An asparagine on a loop was the most distinctive residue of this site, with both its backbone and its side chain available for hydrogen bonding. It belonged to the target, a DUF3828 domain-containing protein from Pseudomonadota, which was paired with a 75-residue minibinder.

Target sequence: MKKIFTFSVSVWLLVCGMFLQQAALADSVTPDASTKAFYAWYIKRQSNDVYPLMDKGIYTYVAKATADKLRNAYHHNRLPGDSDYFTKVQDYDEHDWAANIATRPAVMLDDVAVVPVTFGSTDKVSVLVFLRKQGDAWKITKVDDTRDLQ

Starting binder: ELIFAFPGRPRFLFRFLERKYIRLVRKNGFDDLDDELYRMILDVYKKYAKDDDYDQQDLVDDLDDVIRDYIRRRR

Folding the sequences together gives this model.
């Protein structure tokens, strides 16, 4: 009797916990939270040997105009630079970066949010992520590195 | 090794593909990309190196075919 009741309660609590977790993940209301979710997704896709620019899930995080411009450049061998557009590097430690995505609070410039992001724990890399609100979601429109004018 | 950096400049896509193909051949019982497979991969890059206006998806598809064919022949 007690074991059966304990199992039923434990299963119910697991289901409720999964529901609350899903609800929290489905509502990214801040630009820095949206940016962190993007890079967690991005790094995970690459770790699974999926090129994220060509995965449809990129439209969840990146503005359609930005993603389509990059996809069109891919189809013409015209992707800008030798580094990955979104990470600004040619290579990174997948395990270290998956565990170390550090966003700072967004700086608002009119209707553009600018989110600084630092990747990694030892060989750190930083980028600036630009977002605009489209509907009820913050979408990435540009990513820049910290290098001086070339 | 950065063999996929040919011609002359490493690109993120080429490093991504190298990691992908190393993982794929290891899953199929190979230690790493051997000299024959690297030569086959370089031959694909040479096809596209003549003109820089190409669809990168065509390059990726050709590489996927080369890797799958190599694994199939060595089974």
């Amino acid at each position: 009797m007690k074991k059966i009741f304990t199992f039923s309660v434990s299963v119910w609590l697991l289901v409720c916990g999964m529901f609350l977790q899903q609800a929290a993940l489905a509502d990214s209301v801040t630009p820095d939270a949206s940016t962190k979710a993007f890079y967690a997704w991005y790094i995970k896709r690459q770790s699974n040997d999926v090129y994220p620019l060509m995965d449809k899930g990129i439209y969840t995080y990146v503005a359609k105009a930005t993603a389509d411009k990059l996809r069109n450049a891919y189809h013409h061998n015209r992707l800008p630079g030798d580094s990955d557009y979104f990470t600004k590097v040619q290579d990174y430690d997948e395990h270290d970066w998956a565990a170390n995505i550090a966003t700072r609070p967004a700086v608002m410039l009119d209707d553009v949010a600018v989110v600084p992001v630092t990747f990694g724990s030892t060989d750190k890399v930083s980028v600036l992520v630009f977002l605009r609100k489209q509907g009820d979601a913050w979408k990435i429109t540009k990513v820049d590195d910290t290098r001086d004018l070339q | 090794e950065l063999i996929f950096a040919f011609p002359g400049r490493p690109r993120f896509l080429f490093r991504f593909l190298e990691r992908k193909y190393i993982r794929l051949v290891r899953k199929n019982g190979f230690d790493d990309l051997d000299d024959e497979l690297y030569r086959m991969i370089l031959d694909v890059y040479k096809k596209y190196a003549k003109d820089d206006d190409y669809d990168q998806q065509d390059l990726v598809d050709d590489l996927d075919d080369v890797i799958r064919d190599y694994i199939r022949r060595r089974r």

All structures and binding outcomes were computed, and none was measured.

The binder began with two contact regions. Its first helix laid Phe12 and Phe16 against the target around Tyr51, while nearby arginines paired with the target's Asp49, Asp82, Asp91 and Glu94. Binder residues 52 to 57, a loop leading into the third helix, followed the target from Tyr74 to Arg78, passing that asparagine, Asn77. Each candidate was made from the best design so far, the incumbent, and compared with it.

## Candidate 1: Arg23Glu + Asp53Glu

The Arg23Glu + Asp53Glu candidate was predicted to bind far more weakly than the starting design. No reliable binding arrangement emerged. The binder's Arg23 had formed salt bridges with the target's Asp49 and Glu94, whereas its Asp53 only grazed the target's His76 and Arg78. Placing a negative charge beside two carboxylates was the likelier cause, although neither replacement was tested alone.

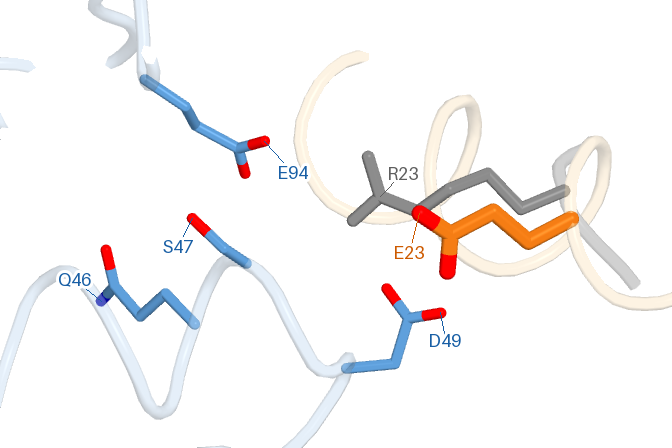
Arg23Glu, overlaid on the earlier pose near target Asp49 and Glu94, with the old side chain gray, the new one orange and target residues blue. Only one of the repeated predictions is pictured each time, with dashes for its possible hydrogen bonds; a bond that most other predictions lack is treated as absent in the text.

## Candidate 2: Arg9Lys

In silico, the affinity of Arg9Lys was on par with the incumbent's. Like arginine, lysine at this binder loop position lay against the target's Asp82 and formed a salt bridge with it. Either long, positive side chain apparently served, and the starting design stayed.

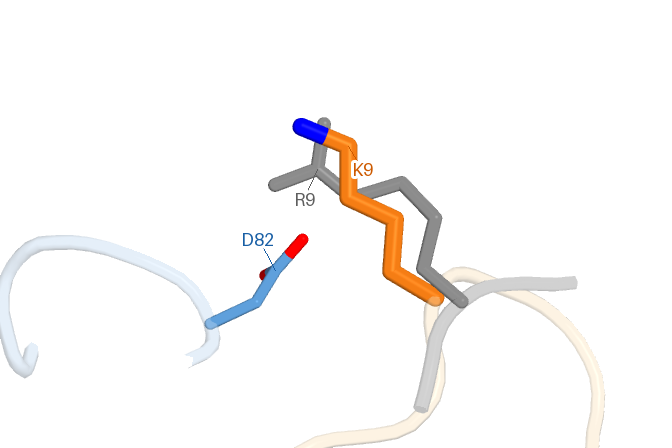
Arg9Lys beside target Asp82.

## Candidate 3: Gln56Met

Once Gln56Met was introduced, the modelled interaction strengthened. At the start of the binder's third helix, methionine kept glutamine's backbone hydrogen bond and packing with the target's Tyr74, but gave up its contacts with Asn77, including a hydrogen bond. Elsewhere, the binder's Pro10 gained contact with the target's Leu79. A flexible, nonpolar side chain may have suited the tyrosine ring better than an amide did. This candidate became the incumbent.

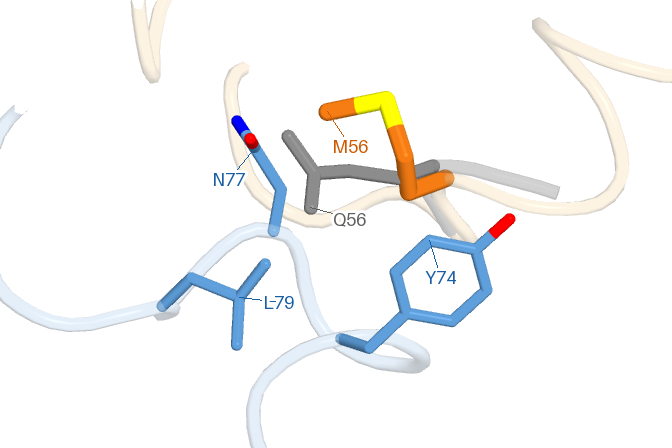
Gln56Met with target Tyr74, Asn77 and Leu79.

## Candidate 4: Arg9Leu + Phe16Ile

Following Arg9Leu + Phe16Ile, the complex showed impaired predicted binding. The binder's Phe16 had rested against the target's Gln46, Asp49, Val50 and Tyr51, while isoleucine only brushed Gln46 and Tyr51. Binder position 9, already marginal in this incumbent, lost steady contact, and the contact between binder Pro10 and target Leu79 disappeared. The shorter, branched isoleucine probably covered too little surface, though its share of the loss was not isolated.

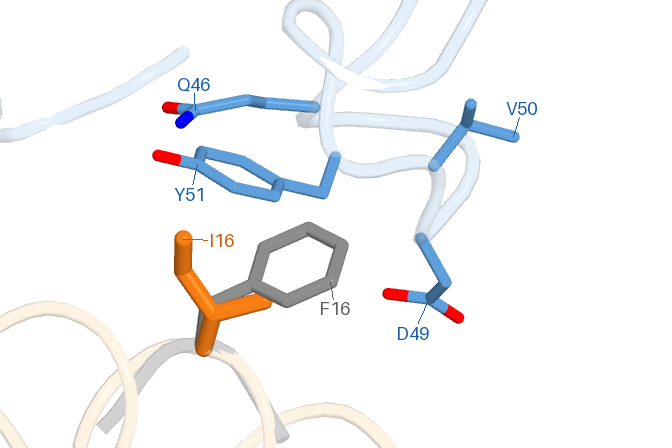
Phe16Ile with target Gln46, Asp49, Val50 and Tyr51.

## Candidate 5: Pro10Asn

For Pro10Asn, computed binding was about as strong as the incumbent's. Asparagine in the binder's loop retained proline's contacts with the target's Leu79 and Asp82 and added hydrogen bonds to the backbone of Gly81 and Ser83. The binder's Phe12 traded contact with the target's Tyr51 for Tyr92. New hydrogen bonds replace bonds to water, which may be why they brought no net gain. Proline stayed.

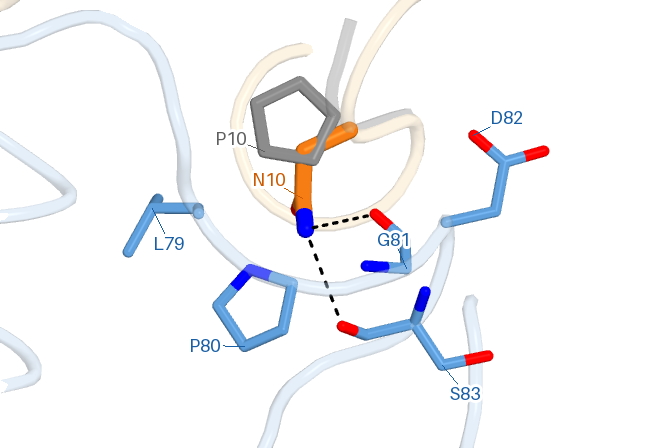
Pro10Asn beside the target loop from Leu79 to Ser83.

## Candidate 6: Phe16Val + Asp53Gln

The predicted affinity of Phe16Val + Asp53Gln fell far below the incumbent's. Of the target patch that phenylalanine had covered, valine reached only Asp49. Binder position 53 lost its faint contacts, and the neighboring Asp52 lost its backbone hydrogen bonds to the target's Asn77 and Arg78, along with its salt bridge to Arg78. Both regions had deteriorated, so either replacement could have contributed.

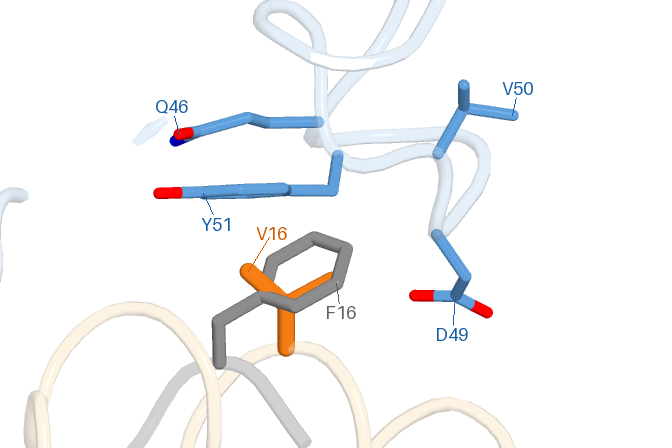
Phe16Val with target Gln46, Asp49, Val50 and Tyr51.

## Candidate 7: Arg9Lys

When Arg9Lys was introduced again, now alongside Met56, the modelled interaction was essentially unaltered. Arginine and lysine alike only skimmed the target's Asn77 and Asp82. The salt bridge between binder Asp52 and target Arg78 disappeared without evident cost, suggesting that it contributed little. Arginine was retained.

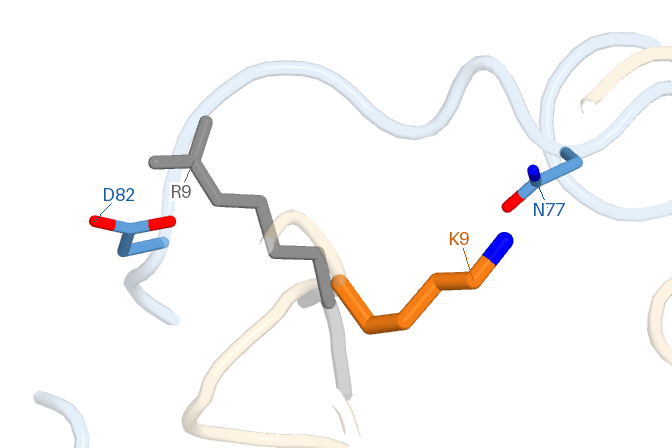
Arg9Lys near target Asn77 and Asp82.

## Candidate 8: Phe12Leu + Phe16Ser

After Phe12Leu + Phe16Ser, predicted binding was severely impaired. The binder's Phe12 had contacted the target's Tyr51, Ser83, Asp84 and Gln90 and made a backbone hydrogen bond with Asp82. Leucine kept Asp84 and Gln90 but shifted toward the target's Gln46, Asp91 and Tyr92, while serine at binder position 16 touched only Asp49. The binder's Arg19 switched its salt bridge from the target's Asp91 to Asp49. Removing both rings seemed to have let the helix slip.

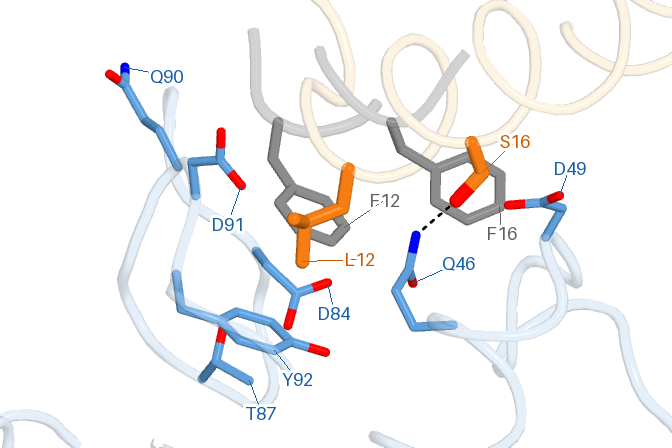
Phe12Leu + Phe16Ser with target Gln46, Asp49, Asp84, Gln90, Asp91 and Tyr92.

## Candidate 9: Lys20Glu

The Lys20Glu candidate was expected to bind far more weakly than the incumbent. Its placement on the target became uncertain. In the binder's first helix, Lys20 had simply leaned against the target's Asp49, with no salt bridge. Glutamate would bring like charges together there, so repulsion was a plausible explanation. Even a modest contact could evidently be sensitive to replacement.

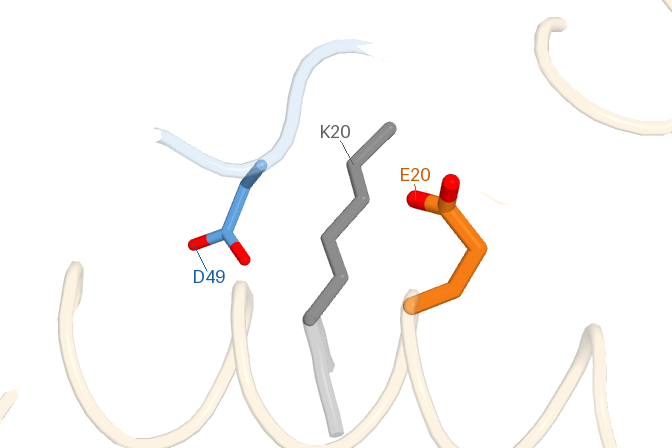
Lys20Glu, overlaid on the earlier pose beside target Asp49.

## Candidate 10: Lys20Leu + Met56Val

In silico, affinity declined sharply with Lys20Leu + Met56Val. The complex could not be modelled with confidence. Leucine removed the binder's positive charge beside the target's Asp49, and valine put a short, branched side chain where methionine had met the target's Tyr74. Lost electrostatic attraction and poorer packing were both possible, and the pair did not distinguish them.

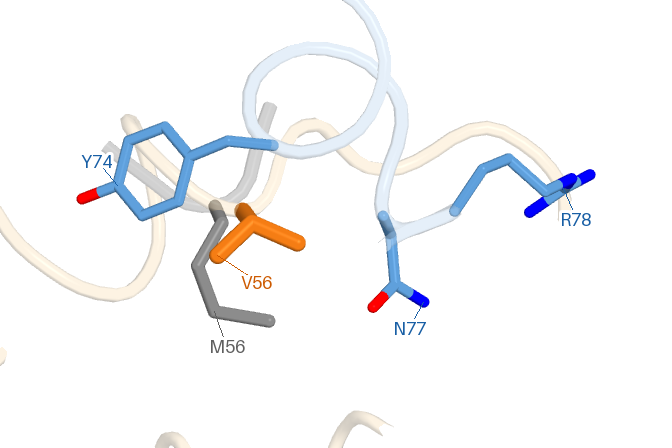
Met56Val, overlaid on the earlier pose near target Tyr74, Asn77 and Arg78.

## Candidate 11: Phe12Met

With Phe12Met in place, the predicted interaction weakened. Methionine still touched the target's Ser83, Asp84 and Gln90 and reached Tyr92, but it lost the Tyr51 contact and the backbone hydrogen bond with Asp82. This single replacement suggested that hydrophobicity alone was insufficient at binder position 12. A rigid, flat ring probably seated the helix better.

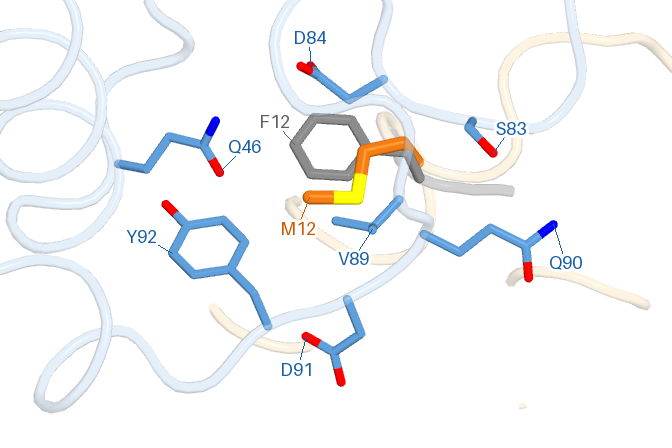
Phe12Met with target Ser83, Asp84, Gln90 and Tyr92.

## Candidate 12: Tyr54Leu + Asp55Phe

Following Tyr54Leu + Asp55Phe, computed binding was greatly impaired. The binder's Tyr54 had lain against the target's Asn77 and shared a backbone hydrogen bond with it, whereas leucine made only glancing contacts. Phenylalanine at binder position 55 still touched the target's His75 but could not reproduce aspartate's hydrogen bond. The binder's Asp52 also lost its bonds to the target's Asn77 and Arg78. Despite new contacts elsewhere, the loop appeared to have lost its fit.

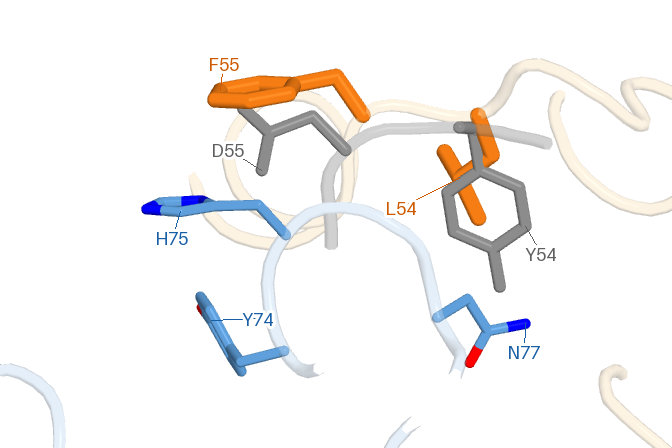
Tyr54Leu + Asp55Phe with target Tyr74, His75 and Asn77.

## Candidate 13: Arg15Tyr + Arg19Glu

Predicted binding of Arg15Tyr + Arg19Glu was much weaker than the incumbent's. No dependable model of the complex resulted. The binder's Arg15 had contacted the target's Gln90, and its Arg19 had formed a salt bridge with Asp91. Together the replacements removed two positive charges and added a negative one opposite an acidic surface, a likely electrostatic mismatch.

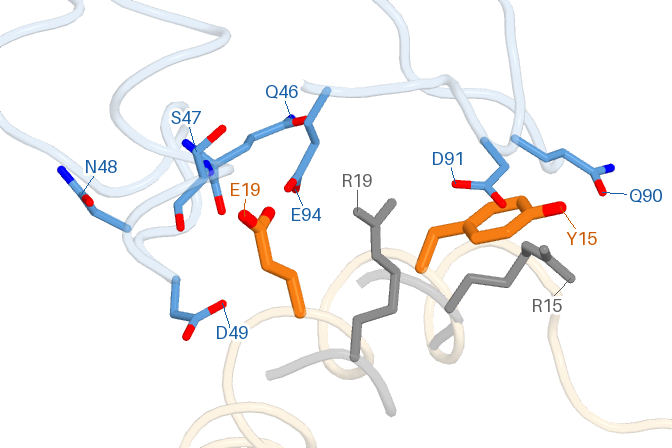
Arg15Tyr + Arg19Glu, overlaid on the earlier pose near target Gln90, Asp91 and Glu94.

## Candidate 14: Asp55Gly + Gln57Arg

Modelled affinity dropped steeply for Asp55Gly + Gln57Arg. The binder's Asp55 and Gln57 had hydrogen-bonded to the target's His75 and Tyr74, respectively. The binder now adopted a different pose, in which the glycine grazed the target's Asp144 and the arginine found no consistent partner. The original polar pair may have helped to hold this segment in place.

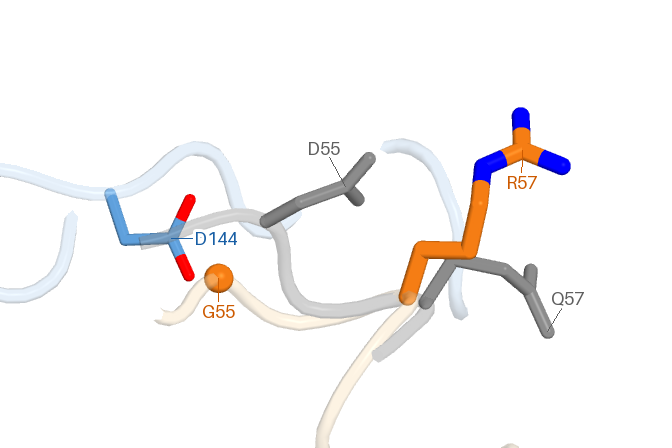
Asp55Gly + Gln57Arg, with the old binder overlaid on the new pose near target Asp144.

## Candidate 15: Phe16Leu + Lys20Phe

Once Phe16Leu + Lys20Phe was introduced, the computed interaction weakened greatly. The binder had no trustworthy placement. The pair removed the ring that had covered the target's Val50 and Tyr51, as well as the lysine beside its Asp49. A new ring one helical turn along evidently did not compensate, although the individual effects remained unknown.

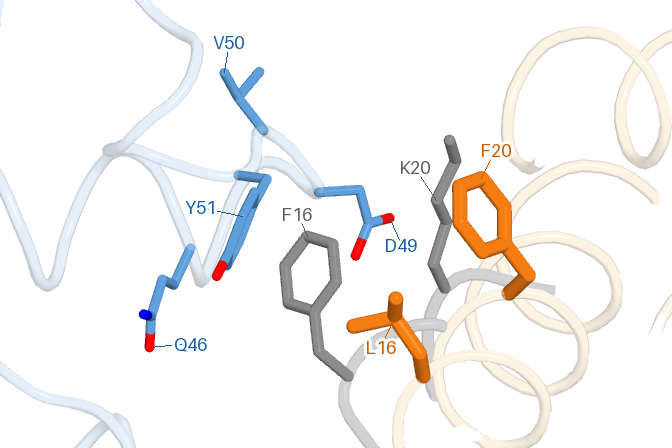
Phe16Leu + Lys20Phe, overlaid on the earlier pose near target Gln46, Asp49, Val50 and Tyr51.

## Candidate 16: Arg23Asp + Met56Glu

After Arg23Asp + Met56Glu, the complex showed far poorer predicted binding. Its geometry was again uncertain. Aspartate replaced the binder arginine that had bridged the target's Asp49 and Glu94, and glutamate put a charge where methionine had rested on the target's Tyr74. The result fitted the repulsion proposed for Arg23Glu, but here too a second replacement prevented firm attribution.

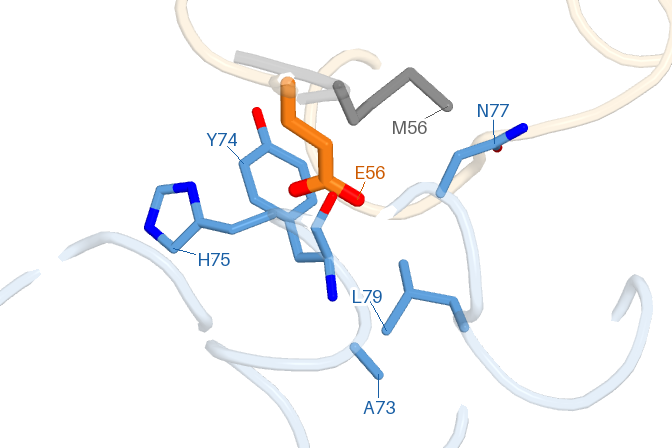
Met56Glu, overlaid on the earlier pose near target Tyr74, His75 and Asn77.

## Candidate 17: Gly8Val + Tyr54Phe

The Gly8Val + Tyr54Phe candidate was predicted to bind more strongly than the incumbent. Binder position 8 made no lasting target contact before or after. Phenylalanine kept tyrosine's packing and backbone hydrogen bond with the target's Asn77, so the hydroxyl seemed dispensable. The binder's Arg23 gained a hydrogen bond to the backbone of the target's Gln46, and its Asp53 gained one to His76, while its Arg15 lost contact with Gln90. These contacts did not reveal which replacement helped. Both were carried forward in the new incumbent.

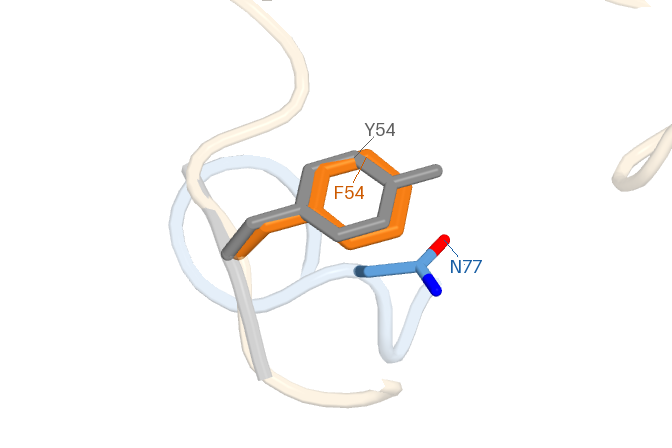
Tyr54Phe beside target Asn77.

## Candidate 18: Lys20Arg + Phe54Gln

In silico, the affinity of Lys20Arg + Phe54Gln declined markedly. No convincing bound arrangement was found. Arginine preserved the binder's positive charge beside the target's Asp49, whereas glutamine removed the ring lying against the target's Asn77. Loss of the ring was the more obvious suspect, but arginine's bulkier tip could also have fitted poorly.

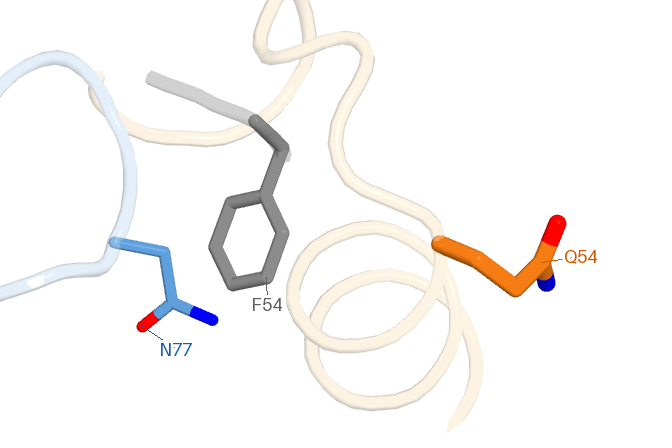
Phe54Gln, overlaid on the earlier pose beside target Asn77.

## Candidate 19: Arg9Lys + Arg19Lys

With Arg9Lys + Arg19Lys, the predicted interaction remained about the same. At binder position 9, a salt bridge with the target's Asp82 faded to a slight contact. Lysine at binder position 19 kept the salt bridge with the target's Asp91 and added one with Glu94. Positive charge there seemed to matter more than which residue supplied it. The incumbent stayed.

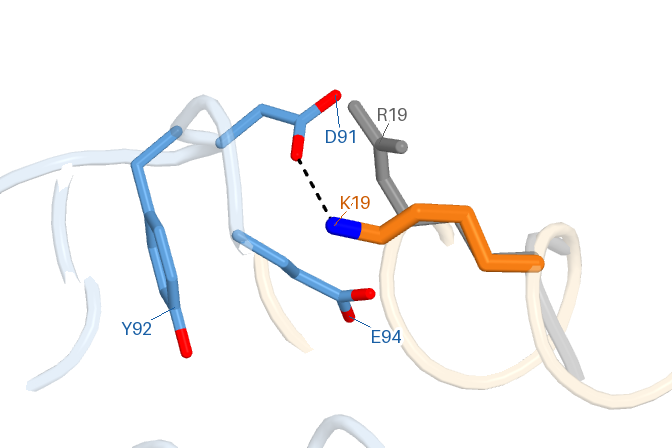
Arg19Lys with target Asp91, Tyr92 and Glu94.

## The final design and its target

The best design overall was candidate 17, carrying Gly8Val + Tyr54Phe + Gln56Met. It was predicted to bind far better than the starting design, with a confidently modelled interface.

Final binder: ELIFAFPVRPRFLFRFLERKYIRLVRKNGFDDLDDELYRMILDVYKKYAKDDDFDMQDLVDDLDDVIRDYIRRRR

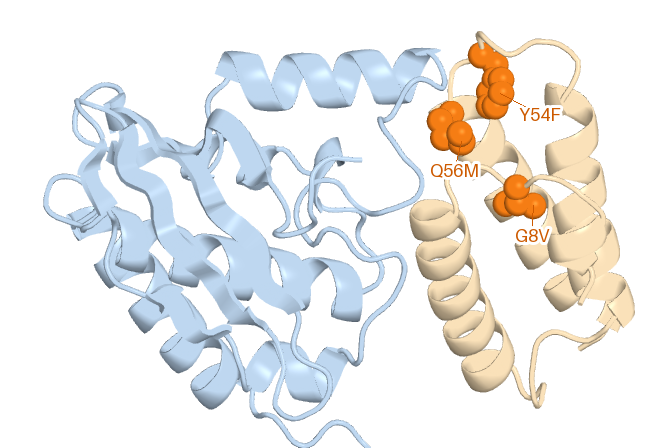
The whole final complex, with the target pale blue, the binder pale orange and the side chains that differ from the start shown as orange spheres.

On the binder's first helix, the predictions favored phenylalanines at positions 12 and 16, covering the target surface around Tyr51. The evidence was direct for Phe12, while Phe16 was only ever replaced in pairs, all predicted to bind less well. They also favored positive side chains at binder positions 19, 20 and 23, facing the target's Asp49, Asp91 and Glu94. Binder positions 9 and 10 tolerated lysine and asparagine, respectively.

Along the target's Tyr74 to Arg78, the predictions favored preserved backbone hydrogen bonds, an aromatic ring at binder position 54 against Asn77, and methionine at position 56 against Tyr74. Paired replacements also supported keeping the binder's Asp55 and Gln57 as hydrogen-bonding partners for the target's His75 and Tyr74. The changes to avoid, by these predictions, were acidic side chains opposite the target's carboxylates, nonaromatic substitutes for the interface rings, and replacements that pulled the binder's loop away from the target's Asn77.